Side-chain swaps in a nanobody against a PTS transporter IIA subunit

The starting design is a 114-residue nanobody that sits against the helices of the PTS lactose/cellobiose transporter subunit IIA from Anaerococcus. All structures and outcomes here come from prediction, and none is measured at the bench.

Target sequence: MNNLEEICMQLITFAGSAKSSYIEAMTQARYGELDRARDLISKGKDAYSKCHEIHQQMFTENFNLDESMKTILLVHAEDQMMASETICILAEEIIKSYERIINLENKGES

Starting nanobody: QVQLQESGGGLVQAGGSLRLSCAASGSTFPFEGMGWYRQAPGKQREFVAISYLGRLVYAGSVKGRFTISRDNAKNTVYLQMNSLEPEDTAVYYCNVFVRGLAYWGQGTQVTVSA

Modelled complex:
Amino acid sequence: MNNLEEICMQLITFAGSAKSSYIEAMTQARYGELDRARDLISKGKDAYSKCHEIHQQMFTENFNLDESMKTILLVHAEDQMMASETICILAEEIIKSYERIINLENKGES
Amino acid sequence: QVQLQESGGGLVQAGGSLRLSCAASGSTFPFEGMGWYRQAPGKQREFVAISYLGRLVYAGSVKGRFTISRDNAKNTVYLQMNSLEPEDTAVYYCNVFVRGLAYWGQGTQVTVSA
């Protein structure tokens, strides 16, 4: 059985991996690599699904939260998960925006 | 762009020791976390240990046998692995955090023979 600190580090890790993929997706979209950007969104969602699985396990296990440092780490894990969800939403909107920009640039080149 | 260089893997007999190193570069921001995961063949990647925001966290399976440390001046994390068992055989991946983003090394093989 993993302790709460292990679980929190796993949540933080996979949320961080998802965020890294979403940030890179936006970069690839800026450079016109839309298919690559969409692949990176999917990769980020795969990493985030591990957060979802682990987070769900926390509600089925009995943890002792009487230490303030463990509580701080748990709050941090939750805010990193929220940040990852938000960045995914924004990254998808940014990709749509770059698609429109690329289409406008292509019309200008013809 | 964050770059990670892992070293220290190899073959060792049960009861032996190895020390893994991972040097991180490519960021002007502090590395808030540096640590290790591992993946054995046919198994999911699992947490080993991390130094994160000044806190040391260990997986239960390695507590007391493995020690994590870091040299902040060199942005390098170390994993001292003592009392190695065949069950510790895996590819060990460096994992670092900067600005809330997580990055992974290419992995270094650790093989513990009976």
């Amino acid at each position: 059985m993993n302790n709460l600190e292990e679980i929190c580090m796993q949540l933080i890790t996979f949320a961080g991996s998802a965020k890294s993929s979403y940030i890179e997706a936006m970069t690839q979209a800026r450079y016109g690599e839309l298919d690559r950007a969409r692949d990176l969104i999917s990769k980020g969602k795969d990493a985030y699904s591990k957060c979802h699985e682990i987070h769900q396990q926390m509600f089925t296990e009995n943890f002792n939260l009487d230490e303030s440092m463990k509580t701080i780490l748990l709050v941090h894990a939750e805010d990193q998960m929220m940040a990852s969800e938000t960045i995914c939403i924004l990254a998808e909107e940014i990709i749509k925006s770059y698609e429109r920009i690329i289409n406008l640039e292509n019309k200008g080149e013809s | 762009q964050v770059q990670l260089q892992e070293s220290g893997g190899g073959l060792v007999q049960a009861g032996g020791s190895l020390r893994l190193s991972c040097a991180a570069s490519g960021s002007t921001f502090p590395f808030e976390g540096m640590g290790w995961y591992r993946q054995a063949p046919g198994k999911q990647r699992e947490f080993v240990a991390i130094s994160y925001l000044g806190r040391l966290v260990y997986a239960g399976s390695v507590k007391g046998r493995f020690t994590i440390s870091r040299d902040n001046a060199k942005n390098t994390v170390y994993l001292q692995m003592n009392s190695l068992e065949p069950e510790d055989t895996a590819v060990y991946y460096c994992n670092v955090f900067v600005r809330g983003l997580a990055y992974w090394g290419q992995g270094t093989q650790v093989t513990v023979s009976a």

Numbering runs sequentially along each chain and follows no antibody scheme. The nanobody's Phe47, Ile50, Tyr52 and Val57, from the framework and CDR2, gather around target Met9, while its Arg55 forms a salt bridge with target Glu5. Framework Tyr37 and Trp104 rest on target Thr13 and hydrogen bond to Thr13 and Ser17, respectively. In CDR3, Phe97 covers target Ile12 and Thr13, Ala102 lies against target Gly16, and Leu101 reaches target Lys19, Ser20 and Ile23. This is the first working design, and each mutant is built on and compared with the best design so far.

The first mutant changes alanine 59 to tyrosine in CDR2 and phenylalanine 97 to proline in CDR3. The modelled interaction gets weaker, and the nanobody can no longer be placed reliably. Ala59 only grazes target Glu6, whereas Phe97 covers target Ile12 and Thr13. Proline may distort the loop, or tyrosine may be too bulky at 59.

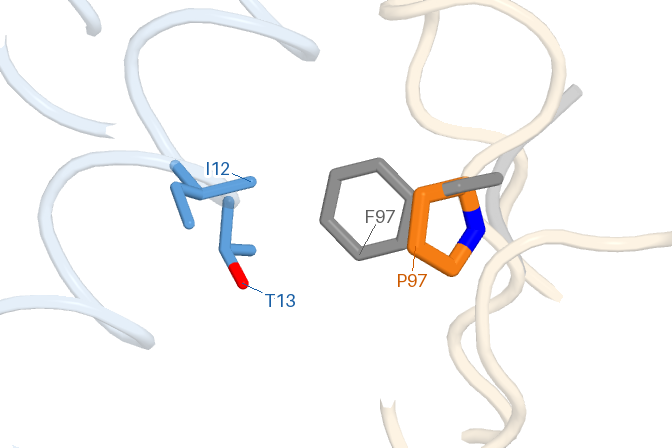
Phenylalanine 97 to proline beside target Ile12 and Thr13, with the old side chain in gray, the new one in orange and target residues in blue. Here and below, any dashes link polar atoms that lie close in one sampled model; a bond that most other predictions lack is treated as absent in the text.

At the same positions, alanine 59 to glycine with phenylalanine 97 to valine leaves predicted binding about level. Gly59 still grazes target Glu6, but Val97 gives up the ring's packing and just reaches target Ile12. Elsewhere, binder Val57 and Ala102 pick up target Glu6 and Ser17, and Leu101 leaves target Ser20. The ring seems dispensable here, perhaps because its neighbours adjust. Neither swap is kept.

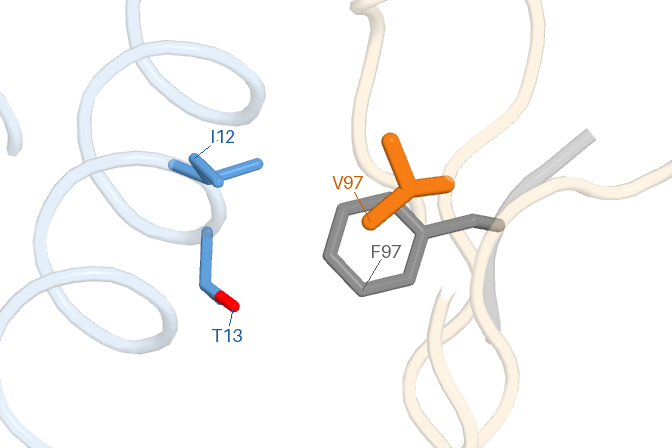
Phenylalanine 97 to valine, with target Ile12 and Thr13.

Swapping valine 57 to threonine and tyrosine 58 to alanine, both in CDR2, gives a poorer predicted binder with no dependable placement. Val57 lies against target Glu5 and Met9, and threonine puts a hydroxyl where a methyl may better suit the methionine. Tyr58 only brushes target Asn3 and Glu6, though its ring could support the nanobody's own structure.

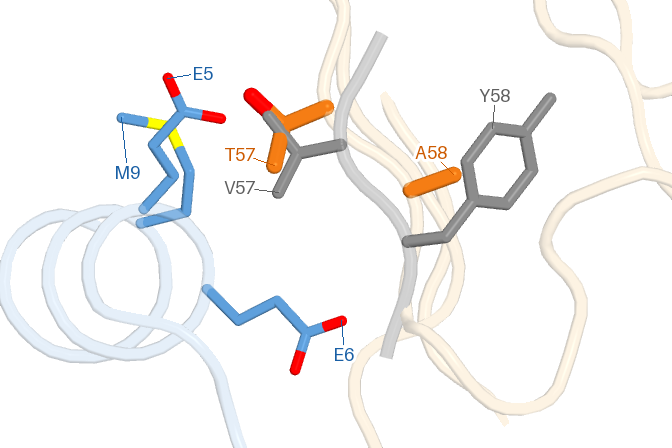
Valine 57 to threonine and tyrosine 58 to alanine, with target Glu5, Glu6 and Met9.

The next mutant takes leucine 53 to tyrosine in CDR2 and alanine 102 to arginine in CDR3. Predicted binding weakens, and the pose becomes uncertain. Leu53 hardly meets target His76, but Ala102 sits tight on target Gly16, with a hydrogen bond between their backbones. So close an approach probably leaves no room for arginine, although the tyrosine may also contribute.

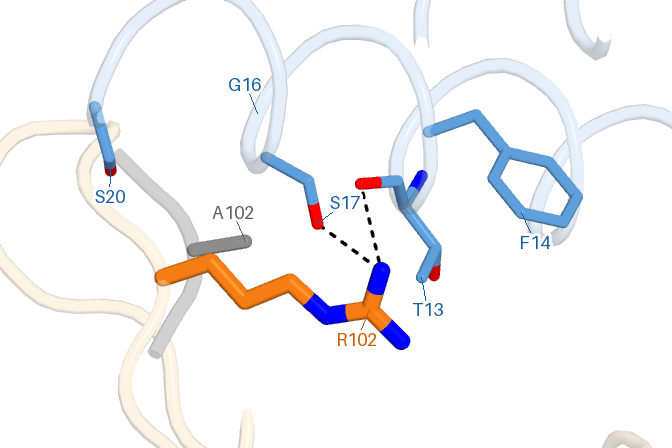
Alanine 102 to arginine among target Thr13, Phe14, Gly16, Ser17 and Ser20.

With valine 57 to aspartate and leucine 101 to glutamine, the modelled interaction gets weaker and no clear pose emerges. Both swaps make a hydrophobic contact polar. Aspartate would bring negative charge near target Glu5 and Glu6, and glutamine would offer less nonpolar surface to target Ile23 and the stalk of Lys19. Either could explain the loss.

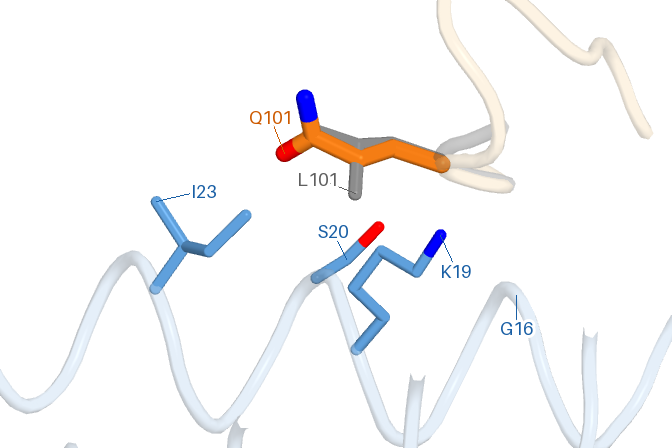
Leucine 101 to glutamine, with target Gly16, Lys19, Ser20 and Ile23.

Changing tyrosine 52 to phenylalanine and tyrosine 58 to lysine makes a poorer predicted binder, whose position is unresolved. Tyr52 touches target Met9, Ile12, Leu73 and His76 and hydrogen bonds to that histidine. Phenylalanine keeps the ring without the hydroxyl, while lysine replaces a peripheral ring with a flexible charge. The loss cannot be pinned on the missing hydroxyl.

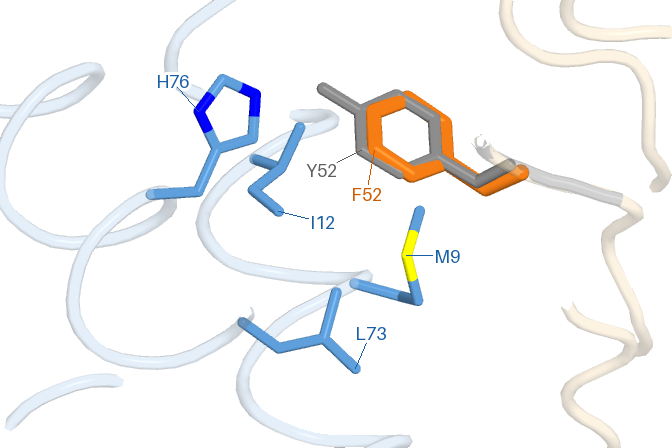
Tyrosine 52 to phenylalanine, with target Met9, Ile12, Leu73 and His76.

In CDR3, leucine 101 to phenylalanine comes with tyrosine 103 to leucine. The modelled interaction weakens, leaving no trustworthy pose. Tyr103 only skims target Ser20, while Leu101 fits against target Lys19, Ser20 and Ile23, where a rigid ring might sit badly.

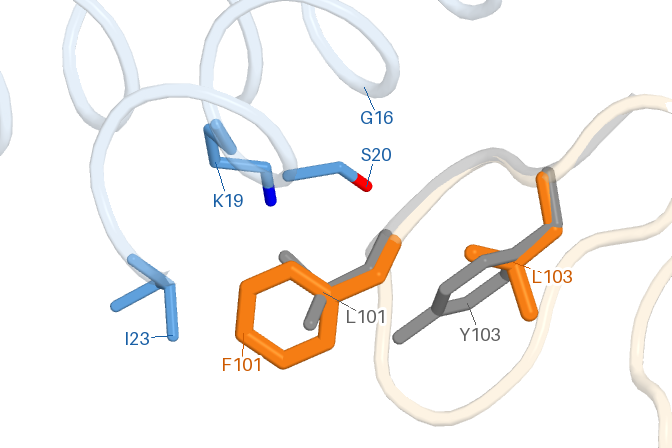
Leucine 101 to phenylalanine and tyrosine 103 to leucine, near target Lys19, Ser20 and Ile23.

Leucine 101 to phenylalanine alone also gives a poorer predicted binder that cannot be placed with confidence. This swap therefore does harm without any change at 103. Both side chains are hydrophobic, so the patch around target Ile23 appears to select for size and shape as well.

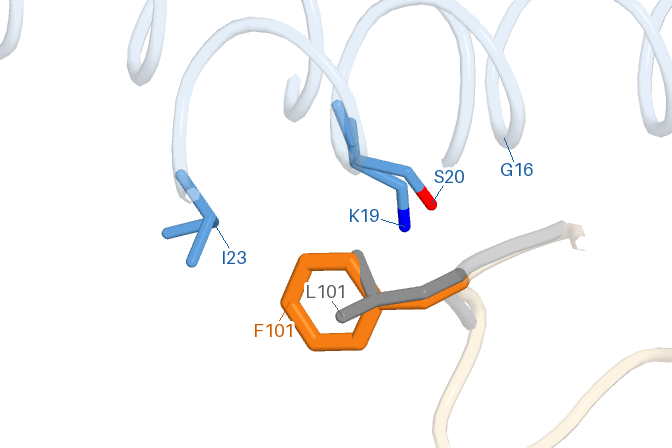
Leucine 101 to phenylalanine, with target Gly16, Lys19, Ser20 and Ile23.

Next come tyrosine 52 to glutamate and alanine 59 to lysine, and the modelled interaction gets stronger. Glu52 loses the ring's packing and its bond to target His76, keeping only light contact with Met9 and Ile12. Lys59 merely grazes target Glu6, though their opposite charges may attract. Elsewhere, binder Gln44 gains a hydrogen bond to target Lys50, and Ala102 settles on target Ser17. The local contacts do not explain the gain, which may reflect a small shift in seating. Both swaps enter the working design.

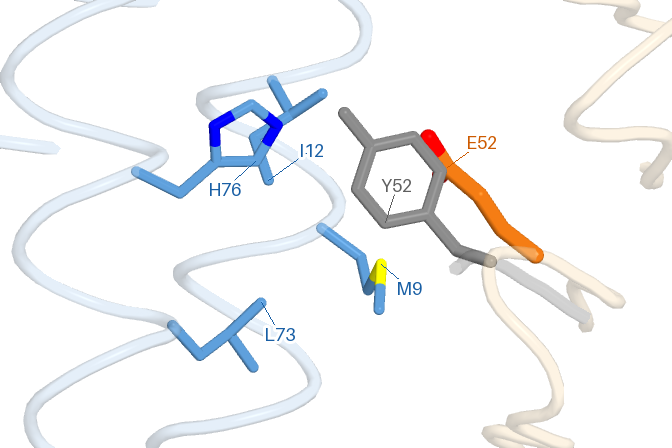
Tyrosine 52 to glutamate, with target Met9, Ile12, Leu73 and His76.

Glycine 100 to serine, in CDR3, leaves the modelled interaction essentially unchanged. Gly100 hydrogen bonds to target Lys19 through its backbone, and Ser100 bonds to the same lysine, so the small side chain seems to add little. The working design keeps glycine.

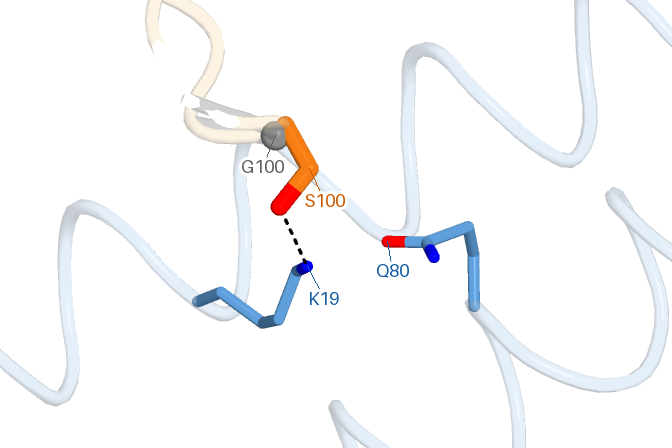
Glycine 100 to serine, with target Lys19 and Gln80.

Alanine 102 to leucine makes a far poorer predicted binder, with no settled pose. Ala102 nestles against target Gly16 and Ser17 while its backbone bonds to Gly16 and Ser20. Having no side chain, the target glycine lets the loop come right up to the helix. Leucine probably forces them apart, sacrificing the packing and hydrogen bonds together.

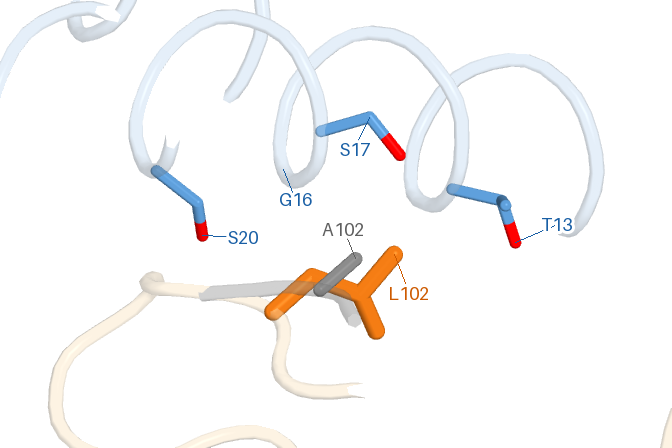
Alanine 102 to leucine, with target Thr13, Gly16, Ser17 and Ser20.

Pairing leucine 53 to proline with glycine 100 to glutamate makes the modelled interaction much stronger. Glu100 retains the backbone bond to target Lys19 and reaches further, hydrogen bonding to target His76 and lying against Gln80. Position 53 has no lasting target contact before or after, but proline could stiffen CDR2 in a useful shape. Either swap may be responsible, and both join the working design.

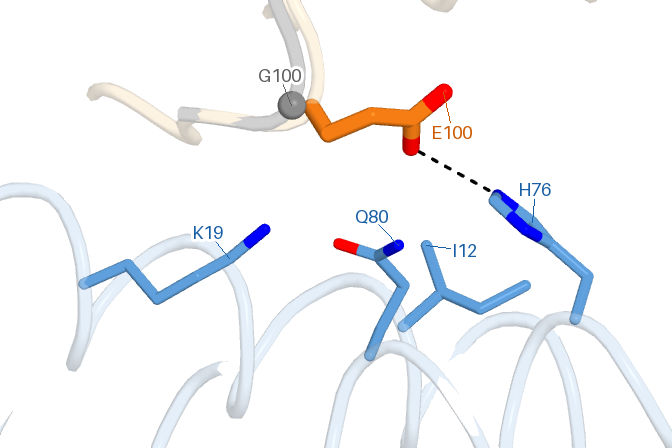
Glycine 100 to glutamate, with target Ile12, Lys19, His76 and Gln80.

Shortening leucine 101 to valine weakens predicted binding. In the working design, leucine spans target Lys19 and Ile23, whereas valine touches Ser20 and Ile23. A backbone hydrogen bond gained between binder Gly60 and target Glu6 does not make up the difference. Leucine's extra reach seems to matter, and it stays.

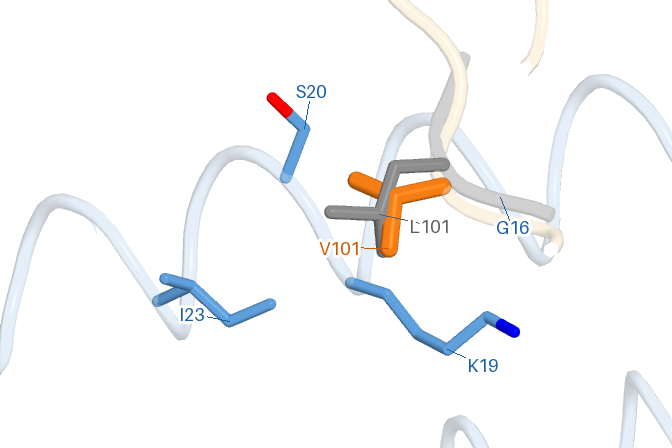
Leucine 101 to valine, with target Gly16, Lys19, Ser20 and Ile23.

The mutant carrying tyrosine 58 to asparagine and phenylalanine 97 to valine is a poorer predicted binder. Neither new residue keeps regular contact with the target. Binder Tyr37 also loses its hydrogen bond to target Thr13, and Arg55 trades its salt bridge with target Glu5 for contact with His76. Since Val97 is tolerated in an earlier pairing, the cost may come from Asn58 or from the changed background.

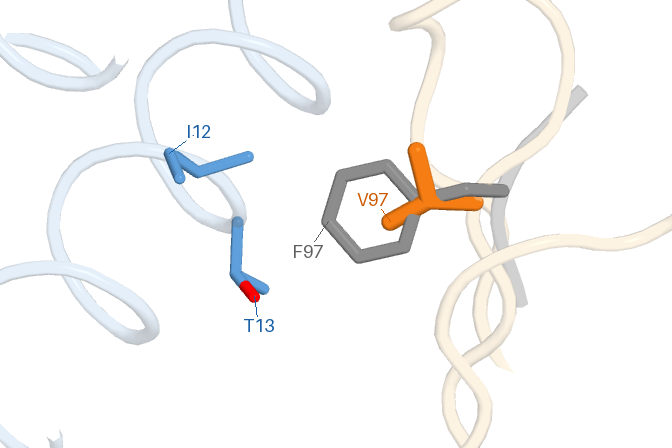
Phenylalanine 97 to valine beside target Ile12 and Thr13.

With tyrosine 58 to aspartate and tyrosine 103 to lysine, the modelled interaction gets much weaker. Position 58 loses its faint contact with target Glu6, while Lys103 lies more fully on target Ser20 than the tyrosine does. These small changes do not account for so large a drop. Repulsion between Asp58 and the target's nearby glutamates is possible, as is lost aromatic support within the nanobody.

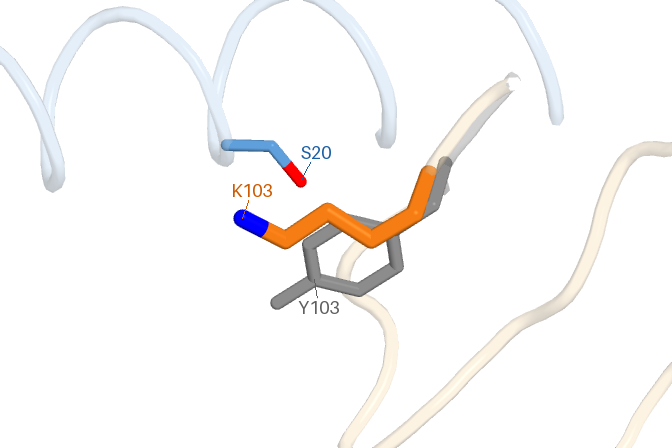
Tyrosine 103 to lysine, with target Ser20.

Changing valine 57 to tyrosine and glutamate 100 to leucine yields a poorer predicted binder. Tyr57 holds target Met9 but loses Glu5, and binder Glu52, which by now rests on that methionine, comes away from it. Leu100 keeps the backbone bond to target Lys19 and touches His76 and Gln80, but cannot hydrogen bond to the histidine. Crowding around Met9 is one plausible cause, and a nonpolar side chain among polar neighbours is another.

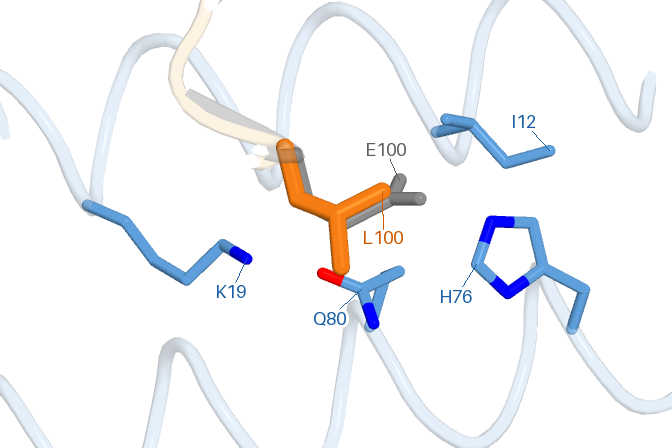
Glutamate 100 to leucine, with target Ile12, Lys19, His76 and Gln80.

Glutamate 100 to serine together with alanine 102 to phenylalanine sharply weakens the modelled interaction, and the pose is undefined. Serine is probably too short to reach target His76, yet it performs like glycine in an earlier mutant. Suspicion falls more on the ring at 102, which would crowd target Gly16 much as leucine appears to.

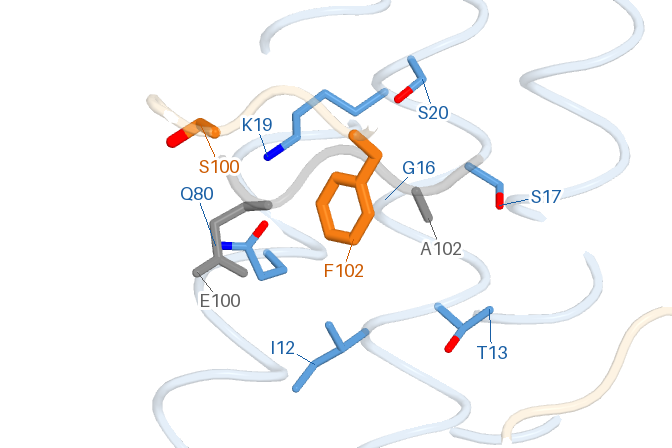
Alanine 102 to phenylalanine and glutamate 100 to serine, near target Gly16, Ser17, Lys19, Ser20 and Gln80.

Asparagine 95 to threonine, at the base of CDR3, gives a better predicted binder. Both residues only brush target Thr13, so the contacts offer no explanation. Threonine favors extended strands and may steady the start of the loop. The swap goes into the working design.

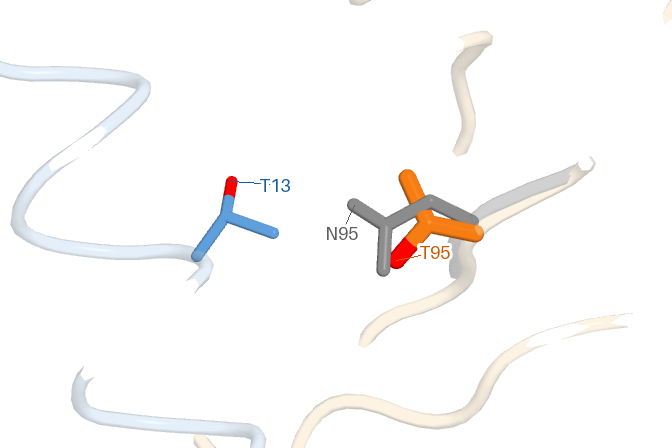
Asparagine 95 to threonine, with target Thr13.

Swapping phenylalanine 97 to leucine and glutamate 100 to glycine leaves predicted binding about the same. Leu97 holds target Ile12 but not Thr13, and Gly100 keeps only the backbone bond to target Lys19. Glutamate's contacts with target His76 and Gln80 may thus matter less than they appear to, which would point to Pro53 for the earlier gain, unless Leu97 compensates here. The working design is unchanged.

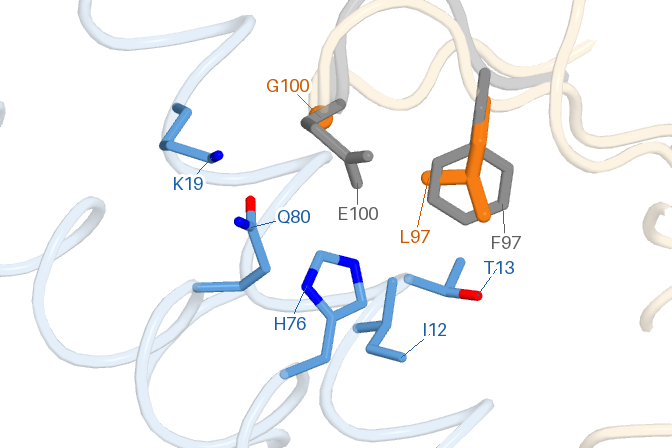
Glutamate 100 to glycine and phenylalanine 97 to leucine, with target Ile12, Thr13, Lys19, His76 and Gln80.

The best design overall carries tyrosine 52 to glutamate, leucine 53 to proline, alanine 59 to lysine, asparagine 95 to threonine and glycine 100 to glutamate. It is a far better predicted binder than the start, and its interface is modelled with confidence.

Final nanobody: QVQLQESGGGLVQAGGSLRLSCAASGSTFPFEGMGWYRQAPGKQREFVAISEPGRLVYKGSVKGRFTISRDNAKNTVYLQMNSLEPEDTAVYYCTVFVRELAYWGQGTQVTVSA

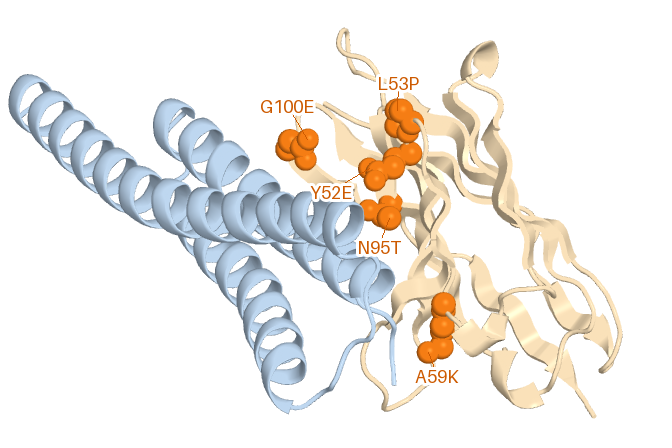
The whole final complex, with the target in pale blue, the binder in pale orange and side chains that differ from the start as orange spheres.

Against this target, the predictions favor a binder that lies closely along the helix running from Glu5 to Ile23. The clearest preferences are in CDR3: a small alanine at 102, where the backbone bonds to target Gly16 and Ser20, and leucine at 101, which suits target Lys19 and Ile23 better than valine or phenylalanine does. Binder Tyr37 and Trp104 cover target Thr13 and Phe14, Phe47 and Ile50 meet Met9, and Arg55 pairs with Glu5, though no swap tests these. Valine at 57 and tyrosine at 58 and 103 look worth keeping, with the caveat that every replacement comes with a second swap.

The predictions also favor threonine at 95, glutamate at 52 together with lysine at 59, and proline at 53 together with glutamate at 100, although several of these make little direct contact. Position 97 can accept a smaller hydrophobic residue in some pairings, and position 100 can bond to target Lys19 as glycine, serine or glutamate. The main things to avoid are bulk at 102, a different shape at 101 and, less certainly, acidic side chains at 57 or 58 beside the target's Glu5 and Glu6.